User: What chemical problem does a binder face on the excreted virulence factor EspC from Microbacteriaceae?

Reply: The site is mostly helical and mixes hydrophobic side chains with polar and charged ones. A binder has to cover the former without burying the latter unpartnered. Every structure here is computed, and every verdict on binding comes from prediction rather than measurement.

User: The target sequence is: MTDVLADRCEQLRQTVLELTQAVIESLGAPAKLSRVVPMISQIRSVVYLGADGIDDPAYIAWVRGAAANLDRMEEAALAGDAKATHAAFADQQSGVALLGTACAGKPGW

The starting nanobody, numbered sequentially along its chain, is: QVQLQESGGGLVQPGGSLRLSCAASGSEFSKKIPGWYRQPPGKQREWVATIIGPNFKFYADSVKGRFAISRDNAKNTVYLQMNDLKPEDTAVYYCNAIDKKGESWGQGTQVTVSS

What does the binder mutation F58S do?

Reply: F58, in CDR2, rests against target L17 and T20. The mutation is predicted to be helpful and enters the parent sequence. Serine keeps only the T20 contact, so the ring may be too bulky for this spot.

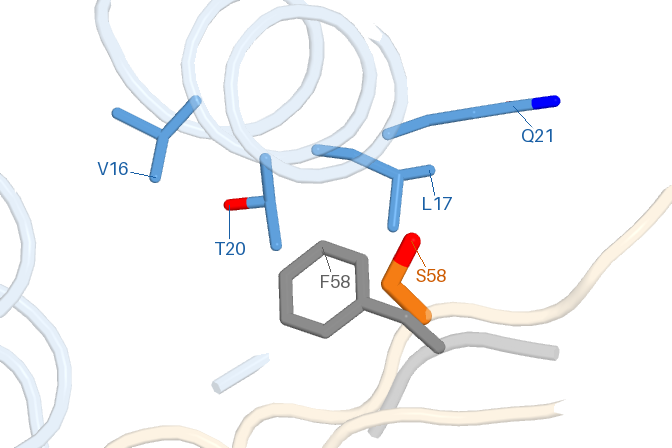
F58S beside target V16, L17, T20 and Q21, with the old side chain gray, the new one orange and target residues blue. Dashes in these pictures mark polar contacts in a single prediction; the text follows the consensus of the predictions, so the two can differ.

User: What about K32P?

Reply: K32, in CDR1, has no stable contact with the target. Proline is predicted to be very harmful, leaving no reliable binding pose. It may bend the loop next to binder I33, which touches the target.

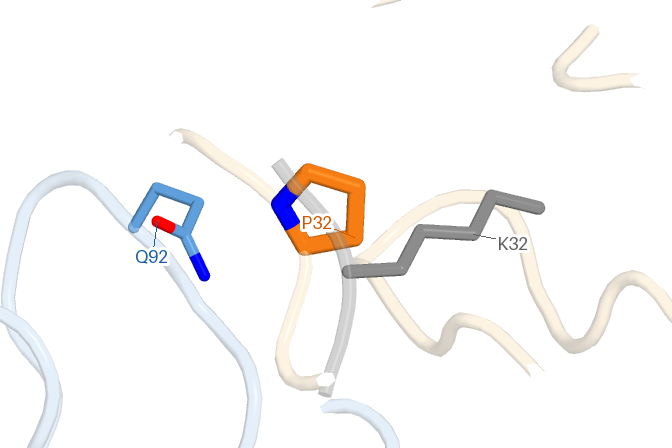
K32P with target Q92.

User: And D99N with K100S?

Reply: Neither CDR3 residue holds a steady contact in the parent sequence. The pair is predicted to be helpful, and both carry forward. N99 grazes target A90 and Q92, while S100 sits against A87. Small or neutral side chains may suit this alanine-rich patch, though neither mutation can be credited separately.

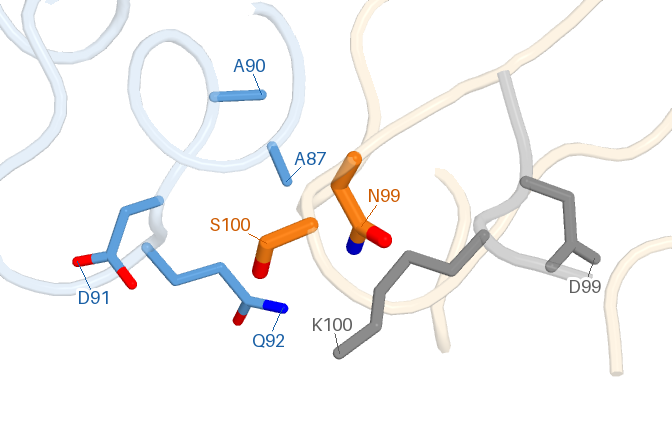
K100S and D99N near target A87, A90, D91 and Q92, with the old binder laid onto the new pose.

User: How does G53F with K101R fare?

Reply: G53, in CDR2, brushes target G100 and T101, and K101, in CDR3, has no lasting contact. This variant is predicted to be very harmful, with no dependable pose. A ring may not fit where glycine meets the helix, but the arginine could also contribute.

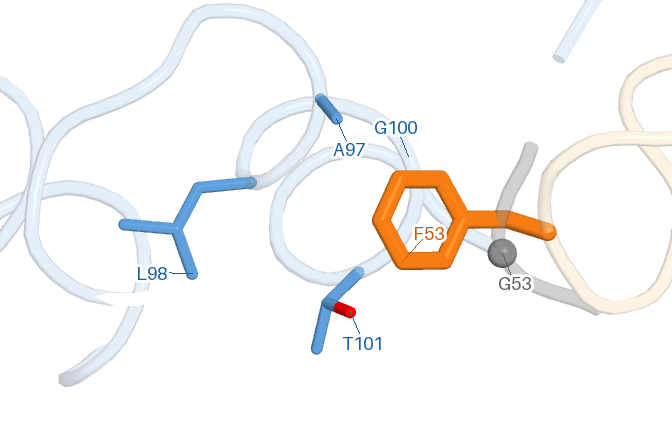
G53F near target A97, L98, G100 and T101.

User: Suppose K32P is combined with P54L?

Reply: K32 makes no steady contact, while P54, in CDR2, lies against target A104. Together they are predicted to be very harmful. P32 stays unengaged and L54 only skims target G100. Binder Y37 reaches target I24 and binder S100 leaves A87, suggesting that the nanobody shifts.

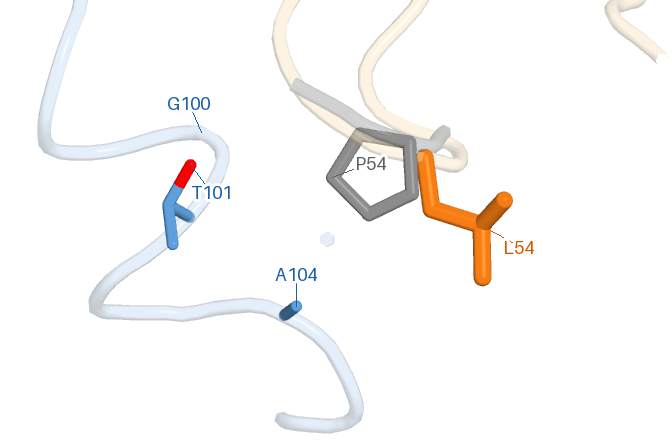
P54L near target G100, T101 and A104.

User: What happens with I33L?

Reply: I33, in CDR1, contacts target F89 and A90. Even this conservative mutation is predicted to be very harmful. Leucine keeps F89 but trades A90 for A97, and binder S100 picks up D91. Isoleucine's branch near the backbone may fit this hydrophobic patch better in the current parent sequence.

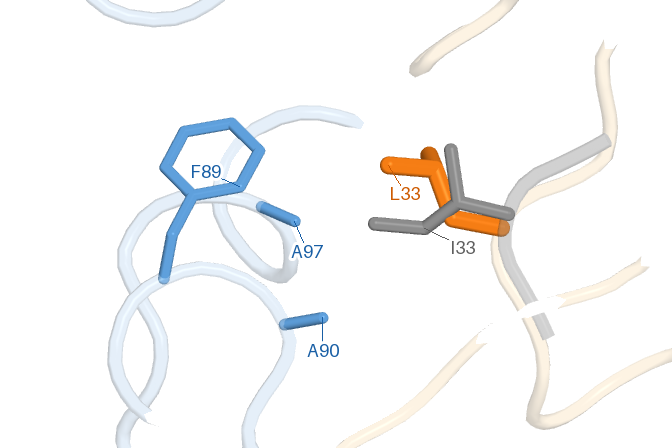
I33L near target F89, A90 and A97.

User: And P54L with K101E?

Reply: P54 touches target A104, and K101 has no regular partner. The combination is predicted to be very harmful. L54 merely brushes target G100, and E101 hardly reaches Q92. Losing the A104 contact may matter, although the charge reversal clouds the explanation.

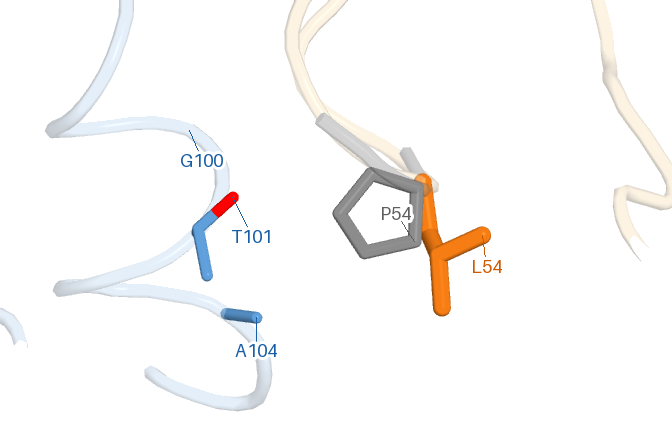
P54L alongside target G100, T101 and A104.

User: What does S100T do?

Reply: Binder S100 sits against target A87. Threonine is predicted to be harmful. It keeps that contact, and binder Y37 gains one with I24, so the contacts do not explain the decline.

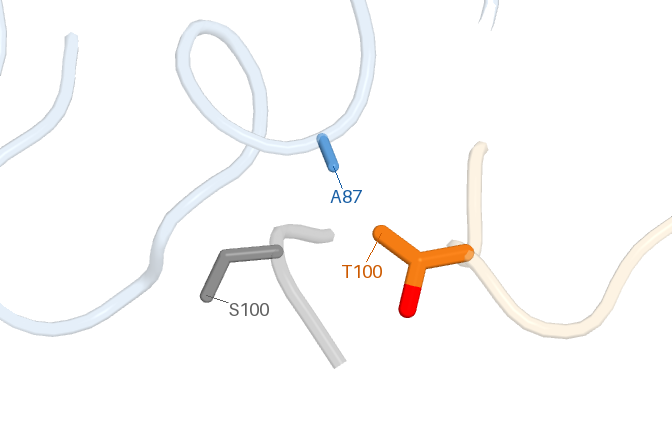
S100T beside target A87, with the old binder laid onto the new pose.

User: What about F56V with S100I?

Reply: F56, in CDR2, lies against target V16, L17 and W109, and S100 against A87. This pair is predicted to be very harmful. V56 loses V16 and I100 loses A87. Binder I33 leaves F89 and A90, and I52 leaves A97. Binder S58 gains a hydrogen bond to the L17 backbone and I98 reaches I24, apparently too little compensation. Valine may underfill the ring's space, or isoleucine may crowd CDR3.

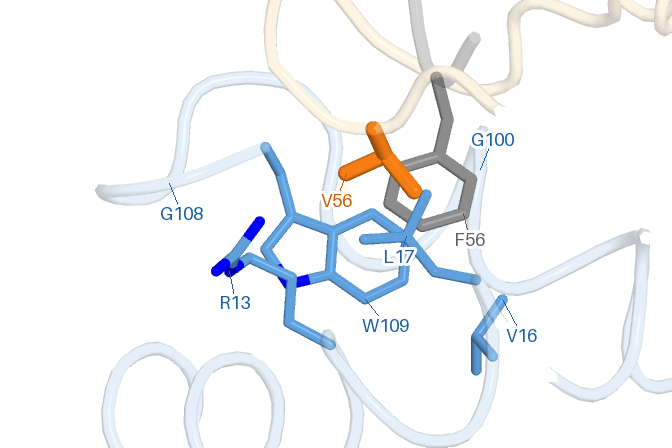
F56V among target R13, V16, L17, G100, G108 and W109.

User: How about G53T with I98H?

Reply: G53 lightly touches target G100 and T101, while I98, in CDR3, rests on H86. The variant is predicted to be very harmful and yields no trustworthy pose. Added bulk at 53 or a polar ring at 98 could be responsible.

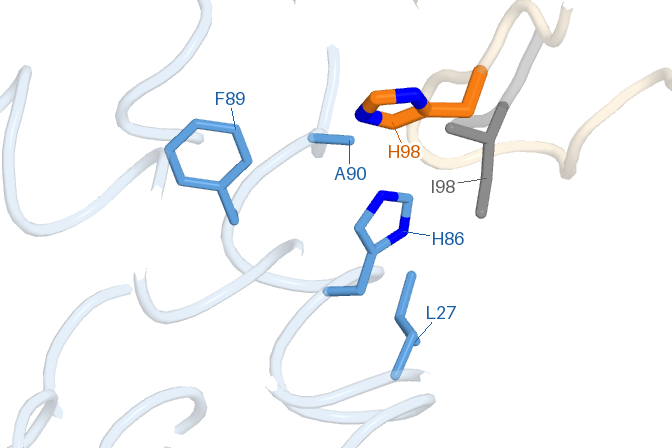
I98H near target L27, H86, F89 and A90.

User: And G53R with I98T?

Reply: The same contacts are involved, G53 with target G100 and T101, and I98 with H86. These mutations are also predicted to be very harmful, without a reliable pose. All three replacements for G53 add a side chain, which suggests limited room, but each comes with another mutation.

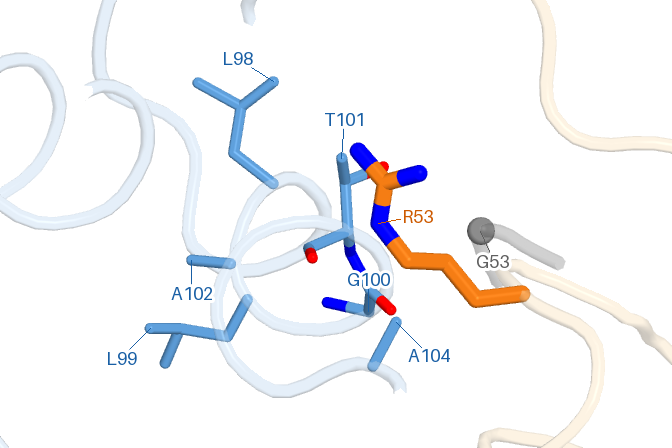
G53R near target L98, L99, G100, T101, A102 and A104, with the variant laid onto the earlier design's pose.

User: What does P54L do by itself?

Reply: P54 contacts target A104. Alone, the mutation is predicted to be very harmful. Leucine gives up A104 and only grazes G100. In this parent sequence, proline's rigidity may help position CDR2.

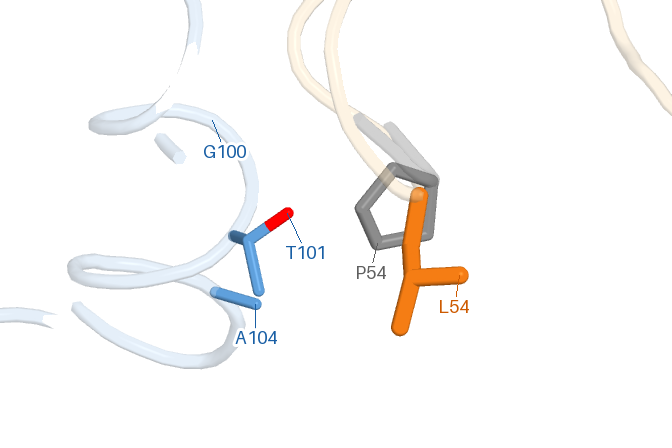
P54L shown with target G100, T101 and A104.

User: And P54L with S58V?

Reply: P54 touches target A104, and S58 touches T20. The combination is predicted to be helpful, so both join the parent sequence. L54 still only skims target G100, but V58 contacts T20 and Q21, and framework D61 gains a hydrogen bond to Q21. Since P54L alone fares badly, S58V makes the difference with leucine present. Valine may offer more nonpolar surface than serine without phenylalanine's bulk.

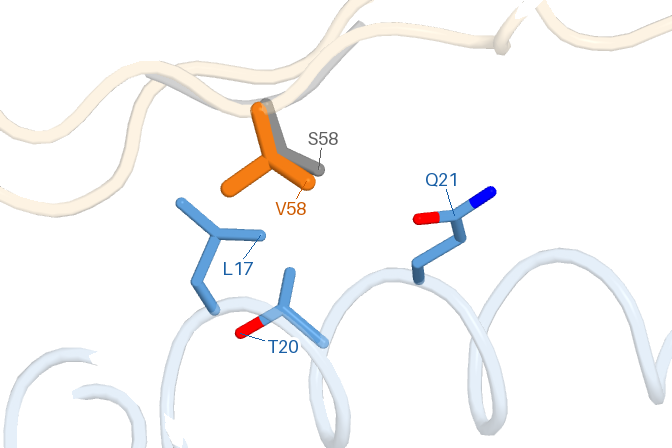
S58V near target L17, T20 and Q21.

User: What about S30G?

Reply: S30, in CDR1, has no stable target contact. The mutation is predicted to be harmless, with essentially no change, and is not kept. Glycine makes no steady contact either, which probably explains the tolerance.

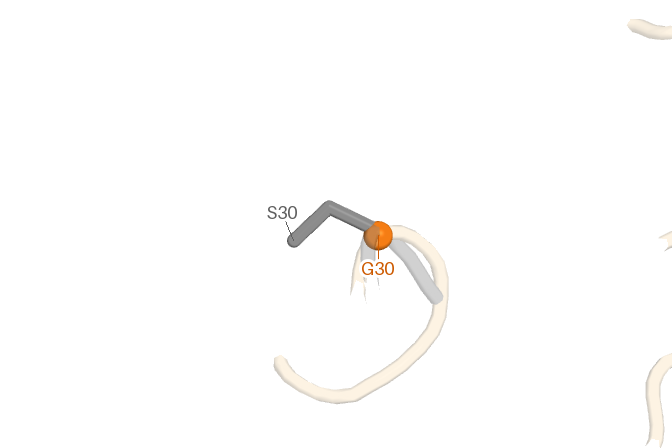
S30G, with no target residue close enough to draw.

User: How does I33L with I52V fare?

Reply: Binder I33 now touches target A90, and I52, in CDR2, touches A97. The pair is predicted to be harmless but no improvement, so the parent sequence stays. L33 contacts F89 and A97, and V52 retains A97. Binder L54 reaches A104 and forms a backbone-to-backbone hydrogen bond with target G100, while the backbone of binder Y59 bonds to Q21. The smaller valine may make room for leucine, or the changes at 54 and 58 may explain why I33L is now tolerated.

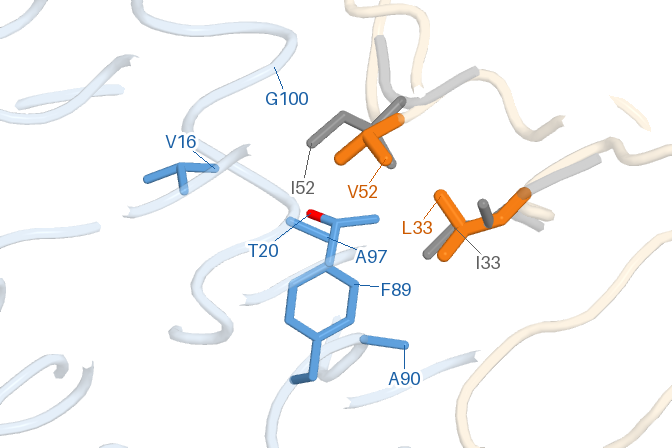
I52V and I33L near target V16, T20, F89, A90, A97 and G100.

User: And K32P in this parent sequence?

Reply: K32 still lacks a steady contact. Proline is predicted to be harmful, though less severely than before. It brushes target Q92, and binder I52 gains T20. Those contacts do not explain the loss, which may again reflect a constrained loop backbone.

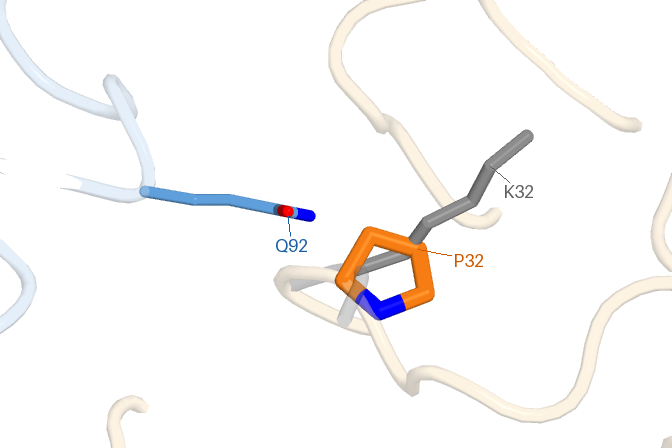
K32P near target Q92.

User: Which design comes out best?

Reply: The one carrying P54L, F58V, D99N and K100S relative to the start. It has a confidently modelled interface and is predicted to bind far better than the starting nanobody.

Its sequence is: QVQLQESGGGLVQPGGSLRLSCAASGSEFSKKIPGWYRQPPGKQREWVATIIGLNFKVYADSVKGRFAISRDNAKNTVYLQMNDLKPEDTAVYYCNAINSKGESWGQGTQVTVSS

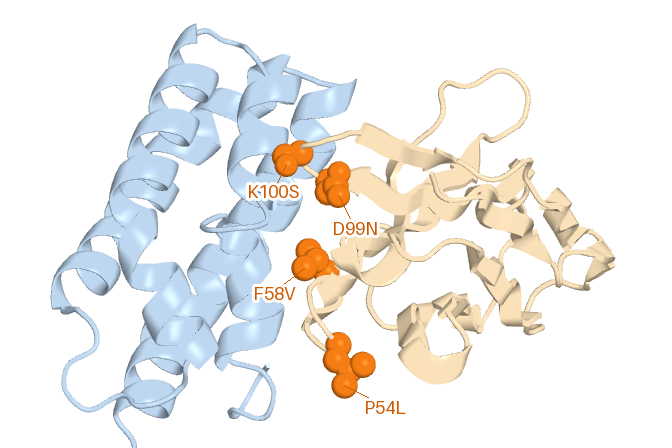
The whole final complex, with the target pale blue, the binder pale orange and side chains that differ from the start as orange spheres.

User: What does this target want from a binder?

Reply: The predictions favor a largely hydrophobic face with polar help at its edge. Binder F56 spreads an aromatic ring over target V16, L17 and W109. Framework W47 covers Q21, I24 and E25, with T50 also on I24 and D61 hydrogen bonding to Q21, though none of these three is varied. Branched aliphatic residues supply further contacts: I33 on A90, I52 on A97 and I98 on H86.

They also favor modest size at two binder positions: valine at 58 against T20 and Q21, and serine at 100 against A87, accompanied by N99. They argue against proline at 32, branched residues at 100 and, less certainly because the mutations are paired, replacing G53, F56 or I98. Leucine at 33 or 54 depends on the rest of the binder, and each is predicted to be very harmful when introduced alone.